Engineer: The target is a DUF1292 domain-containing protein, and the site spans several strands and their neighbouring loops. The binder is a 112-residue nanobody.

Target sequence: MDPFNIKTGFGEHEVTLTILPHENGYYKVIYFGGVLGAVRYENDTDLWEVVPPEEVEAGDLPLYQDDLSGDRLKIVLDEETVDEIGEEIEQMINQK

Starting nanobody: EVQLVESGGGLVQAGGSLRLSCVASGITSLSNYLAWYRQPPGNERDWVATISDGETYYADSVKGRFTVSRDNAKNTLYLQMNSLEPEDTATYYCWDLLYEIWGQGTLVTVSS

Predicted starting complex, target first:
Amino acid sequence: MDPFNIKTGFGEHEVTLTILPHENGYYKVIYFGGVLGAVRYENDTDLWEVVPPEEVEAGDLPLYQDDLSGDRLKIVLDEETVDEIGEEIEQMINQK
Amino acid sequence: EVQLVESGGGLVQAGGSLRLSCVASGITSLSNYLAWYRQPPGNERDWVATISDGETYYADSVKGRFTVSRDNAKNTLYLQMNSLEPEDTATYYCWDLLYEIWGQGTLVTVSS
């Protein structure tokens, strides 16, 4: 499955995330070369949710580590952020 | 049978420059989602730079000194490394996210 970029906003800031679809039906979220985590649409709740870390197959990529300078926007996969990521994923999927 | 092959590594003095190359064999072209990682001796593999669908990103430790690029006509990914420091000593790997494959790596050693 092909990876794709999405953009999500935080006030006046915008970040680019790379999304890697996984065959188990979730999407890995990649930020600055590392895996932040993964998200999945849950049919039971009709919401996008964070995949528990123990269910995520990290593969060969490292887990995301914060940079030493602290200049990078911190991305936390909270409910609002996951909703925005899910909306962007849906837009990419529906174009197919 | 798909392989990525890095080249261009070597021994260089601090302050010097190197350009690394990465080519693919067994496929018609590199994908649009490529990155460089490096593994310093005795350490884990660290992300260095990404060129992804025409956008470039860099680790803070290399920003301003390294440039990632690709030449679509030559099907080649490049990493231009300037102002090298001993801390840049590592084996450098290219990664194609679509095929989820690594190369064998090319060693860069920066002497003080």
């Amino acid at each position: 499955m092909d990876p794709f970029n999405i953009k999500t906003g935080f006030g006046e800031h915008e970040v680019t995330l790379t999304i890697l679809p996984h065959e188990n039906g979730y999407y890995k979220v990649i930020y600055f070369g590392g895996v932040l985590g993964a998200v999945r649409y849950e049919n039971d709740t009709d919401l996008w949710e964070v995949v528990p870390p123990e269910e995520v197959e990290a593969g060969d990529l490292p887990l995301y580590q914060d940079d030493l300078s602290g200049d990078r926007l911190k991305i936390v996969l909270d409910e609002e952020t996951v909703d925005e990521i899910g909306e962007e994923i849906e837009q990419m999927i529906n174009q197919k | 049978e798909v392989q990525l092959v890095e080249s261009g590594g070597g021994l260089v003095q601090a302050g010097g420059s190197l350009r690394l190359s990465c080519v693919a064999s067994g496929i018609t072209s590199l994908s649009n989602y490529l990155a460089w990682y490096r593994q310093p001796p005795g350490n884990e593999r660290d992300w260095v730079a990404t060129i992804s669908d025409g956008e470039t990103y860099y680790a803070d430790s290399v920003k301003g000194r390294f440039t990632v690029s690709r030449d679509n006509a030559k099907n080649t990914l490049y990493l231009q490394m300037n102002s090298l420091e001993p801390e840049d000593t590592a084996t450098y790997y290219c990664w194609d996210l679509l095929y989820e494959i690594w190369g064998q790596g090319t060693l860069v050693t920066v002497s003080s």

How do they meet?

Analyst: All structures and binding effects here are predictions, not measurements. Numbering is sequential along each chain, without an antibody scheme.

In CDR1, binder Tyr33 rests on target Pro3 and Phe4. In CDR2, Ser52 hydrogen-bonds to target Asn5, Glu55 and Tyr57 bond to target Thr16, and Glu55 pairs with target Lys7. In CDR3, Leu97 covers target Pro3, Leu20 and Ile30, while Leu98 meets target Asp2 and Pro3. Binder Trp95 and Trp102 lie against target Asp60 and Leu61.

Engineer: Each candidate mutates the best design so far and replaces it only if it does better. Are Y33D, D53N and L97I likely to make the binder stickier?

Analyst: No, it is predicted to be far less sticky. No reliable pose emerges. Aspartate puts a charge where the binder's ring covered nonpolar target Pro3 and Phe4, a plausible cost, though the mutations cannot be separated.

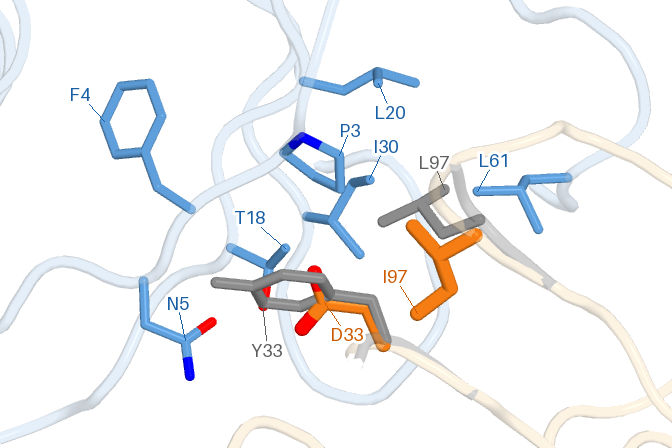
L97I and Y33D overlaid on the earlier pose near target Pro3, Phe4 and Leu20, with old side chains gray, new ones orange and target residues blue. Only one of the repeated predictions is pictured each time, with dashes for its possible hydrogen bonds; the text follows the consensus of the predictions, so the two can differ.

Engineer: Do Y33L, W95K and L98Y weaken or strengthen the grip?

Analyst: They weaken the predicted grip. The binder's placement becomes uncertain, perhaps because it loses the rings that met target Pro3, Phe4 and Leu61.

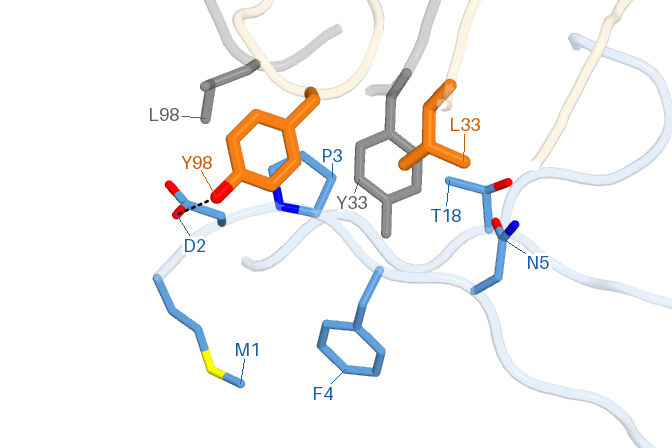
Y33L and L98Y beside target Asp2, Pro3 and Phe4.

Engineer: How would S52A, Y58L, A59V and L97E change engagement?

Analyst: Modelled engagement weakens greatly. The pose is unresolved, but alanine cannot keep serine's side-chain bond to target Asn5, and glutamate probably suits the greasy target Leu20 and Ile30 poorly.

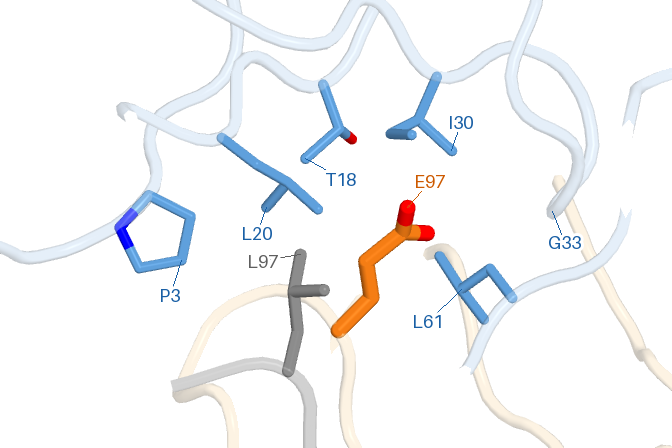
L97E near target Pro3, Leu20 and Ile30.

Engineer: True or false: D53E with E100Q changes binding very little.

Analyst: False; predicted binding improves, and both carry forward. Binder Asp53 only grazed target Asn5, whereas Glu53, one carbon longer, lies against it and hydrogen-bonds to its backbone. Binder Gln100 stays peripheral but removes a negative charge near target Asp60. Either could help.

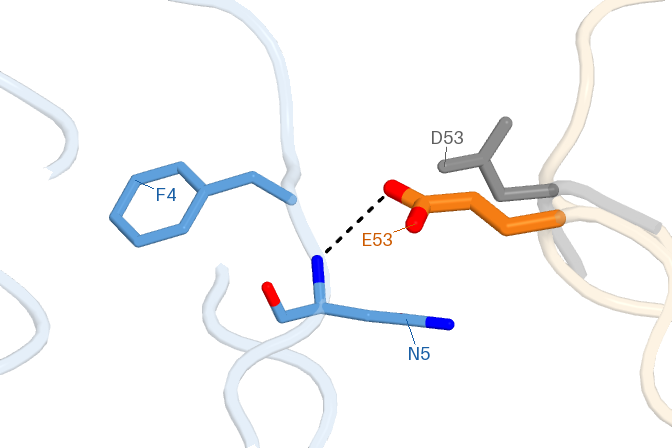
D53E beside target Phe4 and Asn5.

Engineer: Are Y33F, E53D, T56P and L97Q likely to harm binding?

Analyst: Yes, severe harm is predicted. With no dependable pose, I can only suspect the polar glutamine facing the target's hydrophobic patch, or the removal of groups that bonded to the backbone of target Pro3 and Asn5.

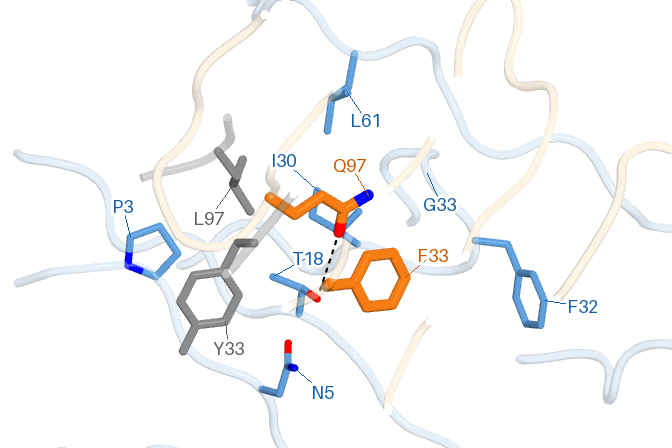
L97Q and Y33F near target Pro3, Thr18 and Ile30.

Engineer: Would Y33V, E53S and Q100V make it stickier?

Analyst: No, much less sticky in the prediction. The binder finds no clear placement. Valine and serine may be too short to replace binder Tyr33 and Glu53 along target Pro3 to Asn5.

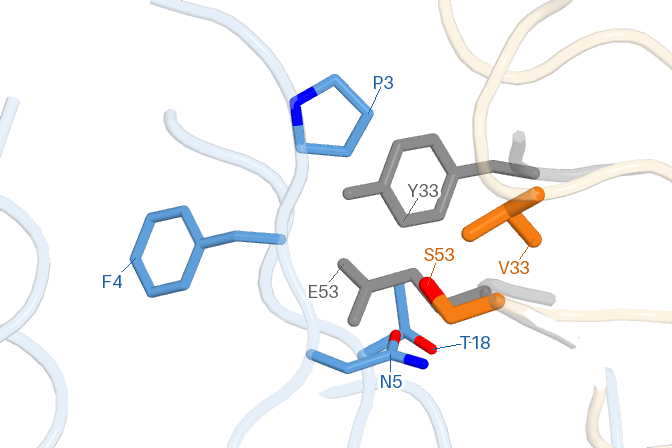
Y33V and E53S overlaid on the earlier pose beside target Pro3, Phe4 and Asn5.

Engineer: Do Y33K, W95M and L97F loosen or tighten the grip?

Analyst: They are expected to loosen it sharply. The new contacts are uncertain. Two binder rings that lay against the target are gone, and phenylalanine may crowd the space leucine filled.

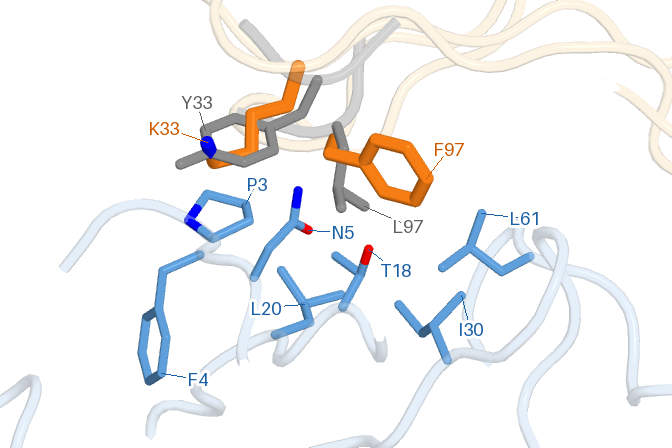
L97F and Y33K near target Pro3, Phe4, Leu20 and Ile30.

Engineer: What do E55Q, W95K, L97D and Q100H do to engagement?

Analyst: Computed engagement falls steeply. No trustworthy pose remains. Neutral glutamine cannot keep the salt bridge to target Lys7, and burying aspartate against target Leu20 and Ile30 would probably be costly.

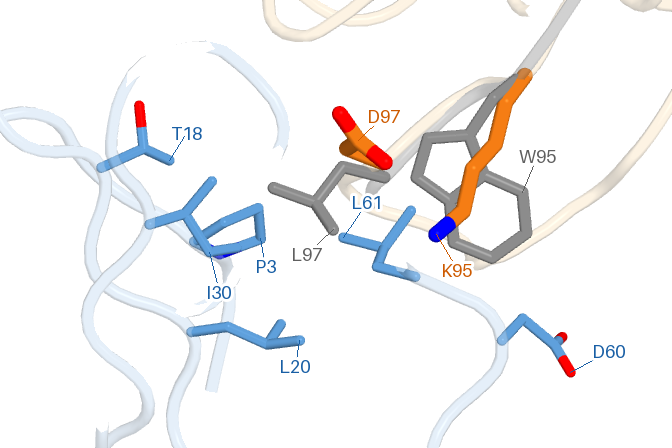
L97D and W95K overlaid on the earlier pose near target Leu20, Ile30, Asp60 and Leu61.

Engineer: True or false: S52Y with L97V makes little difference.

Analyst: False; predicted binding deteriorates badly. Binder Tyr52 leans on target Asn5 without serine's hydrogen bond, and the shorter Val97 loses target Ile30 and only skims Pro3 and Leu20. Binder Tyr33 gains contact with target Thr18, but it and Glu53 lose their bonds to the target backbone, suggesting the disturbance spreads.

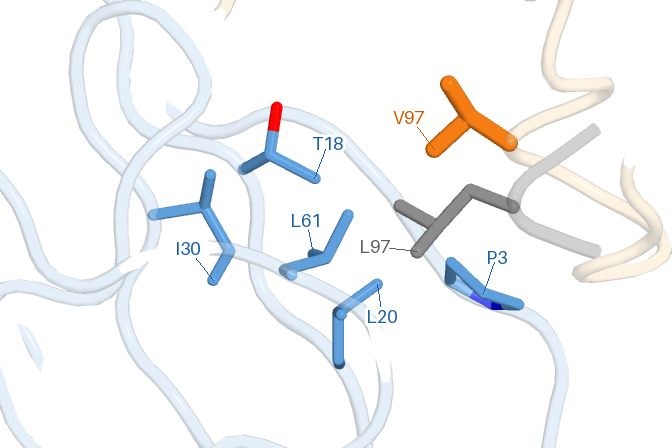
L97V near target Pro3, Thr18, Leu20 and Ile30.

Engineer: Are E53N and L98K likely to be harmful?

Analyst: Yes, they are predicted to hurt. Binder Lys98 gains a salt bridge with target Asp2, but Asn53 loses the backbone bond to target Asn5, and binder Glu55 and Tyr57 lose their bonds to target Thr16. The new charge pair apparently cannot compensate.

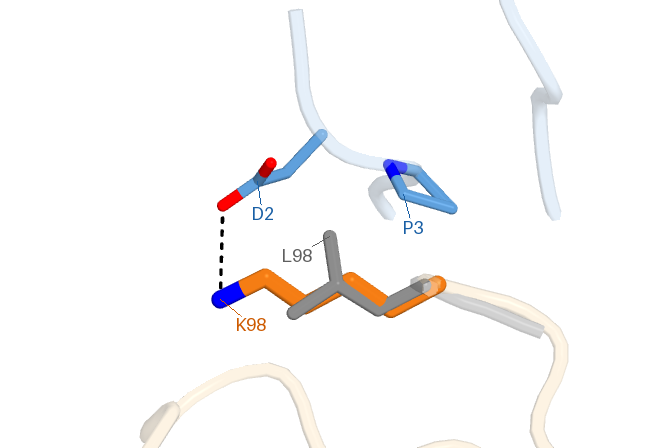
L98K beside target Asp2 and Pro3.

Engineer: Is the binder stickier with S52G and Y57F?

Analyst: No, it is modelled as far less sticky. Its position is unsettled. The mutations remove hydroxyls that bonded to target Asn5 and Thr16, and glycine may also make CDR2 floppier.

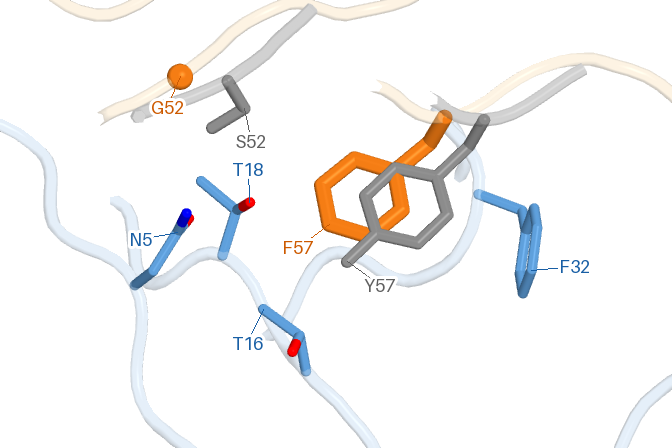
Y57F and S52G near target Asn5, Thr16 and Phe32.

Engineer: Do Y33F, E53D and L98T weaken or strengthen the grip?

Analyst: They strengthen the predicted grip, giving the new best design so far. Binder Phe33 gives up tyrosine's bond to the backbone of target Pro3 but extends its contact to Asn5 and Thr18. Binder Asp53 loses its bond to target Asn5, while the backbone of binder Ser52 gains one. Binder Thr98 still meets target Asp2 and Pro3, and its polarity may suit that acidic edge. None can be credited alone.

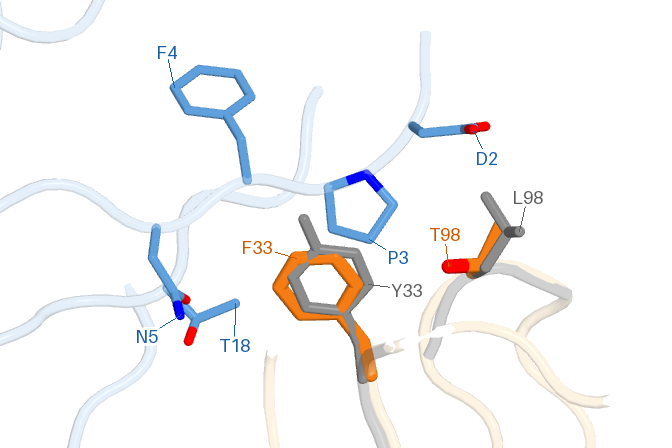
Y33F and L98T beside target Asp2, Pro3, Asn5 and Thr18.

Engineer: How would F33H, D53E, Y57F and Y58H change engagement?

Analyst: Predicted engagement strengthens, and all four are kept. Binder His33 and Glu53 restore hydrogen bonds to the backbone of target Pro3 and Asn5, plausibly explaining the gain. Binder Phe57 trades its bond to target Thr16 for close packing and still meets Phe32, so that hydroxyl seems dispensable here. Binder His58 remains marginal.

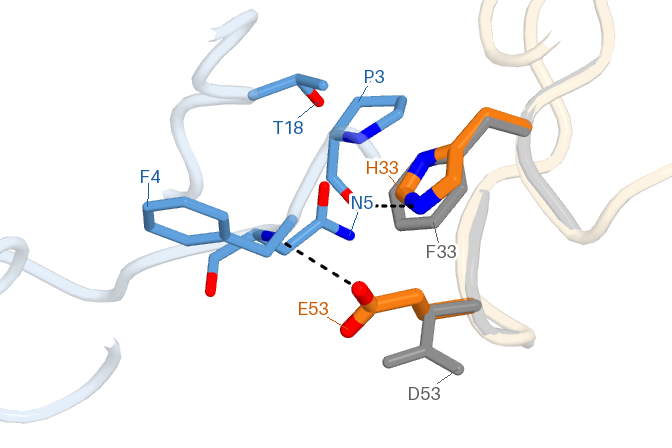
F33H and D53E beside target Pro3, Phe4 and Asn5.

Engineer: True or false: E53D, E55D and F57N leave binding much the same.

Analyst: False; computed binding drops greatly. The shorter binder acids lose their bonds to target Asn5 and Thr16 and the salt bridge to Lys7, suggesting that charge needs enough reach. Binder Asn57 keeps target Phe32 but loses Thr16.

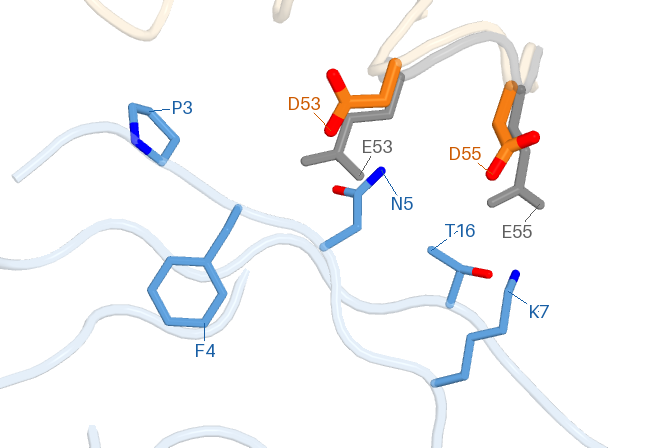
E55D and E53D near target Asn5, Lys7 and Thr16.

Engineer: Would S52N, E53M, W95G and L97I harm binding?

Analyst: Yes, heavily, by prediction. No convincing pose shows why. Glycine removes the whole ring that covered target Asp60 and Leu61, and methionine is a poor substitute for glutamate in bonding to target Asn5.

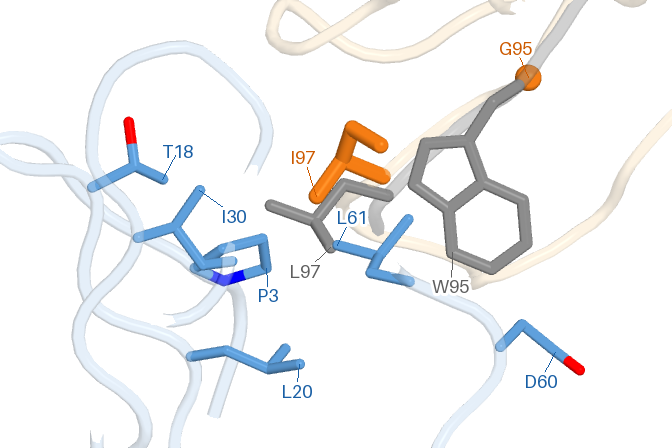
L97I and W95G overlaid on the earlier pose near target Leu20, Ile30, Asp60 and Leu61.

Engineer: Are E53Q and L97G likely to add stickiness?

Analyst: No, a large loss is predicted. Binder Gly97 leaves the target's hydrophobic patch nearly uncovered, and Gln53 merely brushes target Asn5. Binder His33 picks up target Thr18 but loses Phe4 and its bond to Pro3. A new bond from binder Thr98 to target Asp2 appears insufficient.

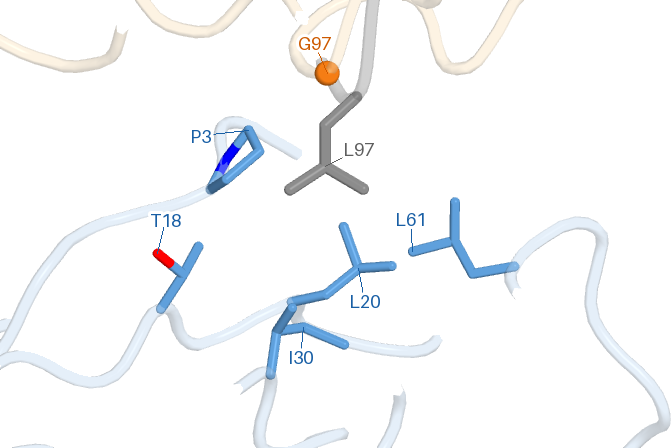
L97G near target Pro3, Leu20 and Ile30.

Engineer: Is the grip weaker or stronger with S29L, H33F, E53D and F57Y?

Analyst: Weaker, as modelled. Binder Phe33 and Asp53 give up the backbone bonds to target Pro3 and Asn5. That seems to outweigh new bonds from binder Tyr57 and Ser52 to target Thr16 and Thr18, respectively. Binder position 29 makes no lasting contact either way.

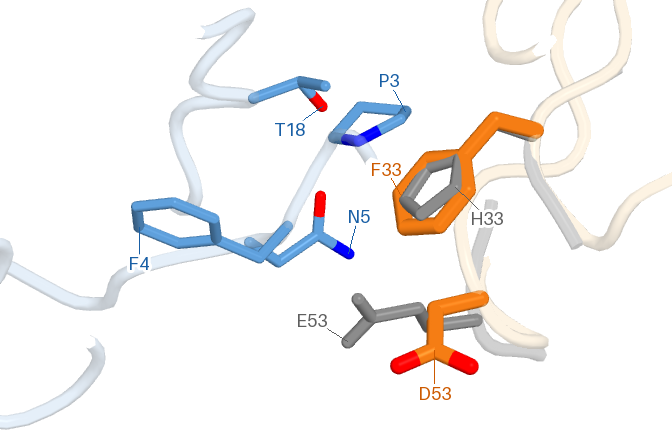
H33F and E53D beside target Pro3, Asn5 and Thr18.

Engineer: How do H33F, S52V and Q100G affect engagement?

Analyst: They greatly weaken predicted engagement. Binder Val52 keeps its backbone bond to target Asn5 but lacks the hydroxyl bond, and neighbouring Glu53 lets go too. Binder Phe33 touches more of the target but cannot bond to its Pro3, Gly100 stays peripheral, and binder Tyr37 no longer packs against target Gly33. The thinner bonding around target Asn5 may contribute.

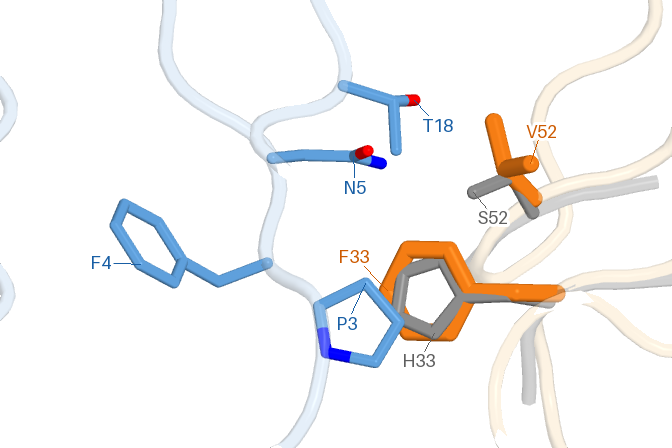
H33F and S52V near target Pro3, Phe4, Asn5 and Thr18.

Engineer: True or false: E53D, E55A and L97A hardly alter binding.

Analyst: False; binding is expected to deteriorate sharply. Binder Asp53 scarcely reaches target Asn5, Ala55 loses target Lys7 and Thr16, and Ala97 retains only target Pro3. The binder shifts and its Ser52, Trp95 and Thr98 also lose interactions, suggesting that the longer side chains held it in place.

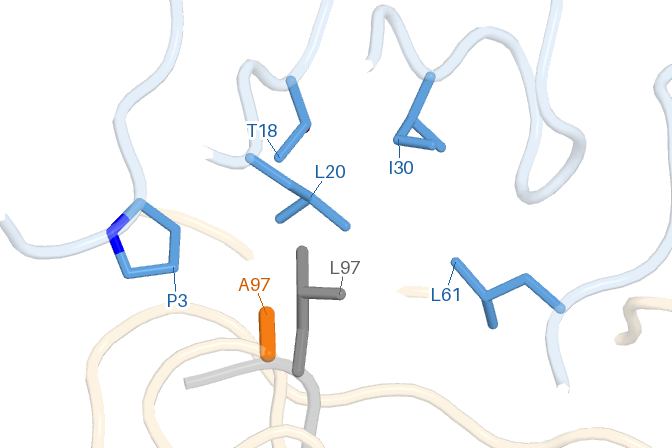
L97A near target Pro3, Leu20 and Ile30.

Engineer: Which design is best overall?

Analyst: The candidate that introduces F33H, D53E, Y57F and Y58H. Relative to the start it carries Y33H, D53E, Y57F, Y58H, L98T and E100Q, with far better predicted binding and a confidently modelled interface.

Its sequence: EVQLVESGGGLVQAGGSLRLSCVASGITSLSNHLAWYRQPPGNERDWVATISEGETFHADSVKGRFTVSRDNAKNTLYLQMNSLEPEDTATYYCWDLTYQIWGQGTLVTVSS

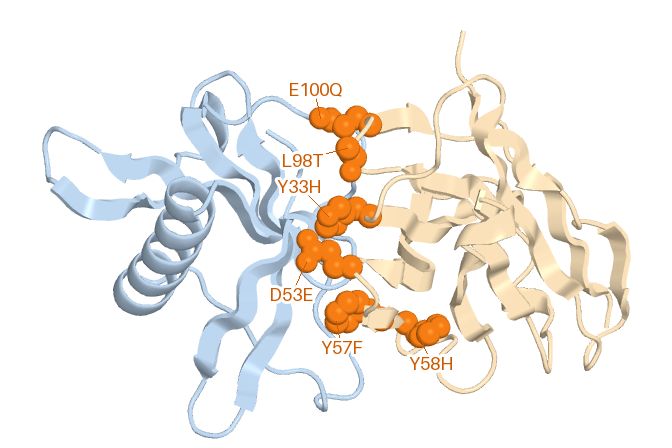
The final complex, with the target pale blue, the binder pale orange and side chains that differ from the start as orange spheres.

Engineer: What does this target want from a binder?

Analyst: The predictions favor hydrogen bonds along target Pro3 to Asn5 beside a well-covered hydrophobic patch. On the binder, that means a ring at 33, ideally one that can bond like histidine, a small hydroxyl-bearing serine at 52, and glutamate's reach at 53, although one improved candidate has aspartate there. Binder Leu97 covers target Pro3, Leu20 and Ile30, and every candidate replacing it fares far worse.

They also favor binder Glu55 for target Lys7, an aromatic ring at binder 57 for target Thr16 and Phe32, and binder Trp95 for target Asp60 and Leu61. Threonine fits at binder 98. Framework Tyr37, Trp47 and Trp102 supply further packing, though no candidate tests them.

Because mutations always come in groups, these preferences are inferences. The predictions argue against putting charge on the hydrophobic patch, removing the binder's rings at 33 or 95, replacing its Ser52 or shortening its Glu55.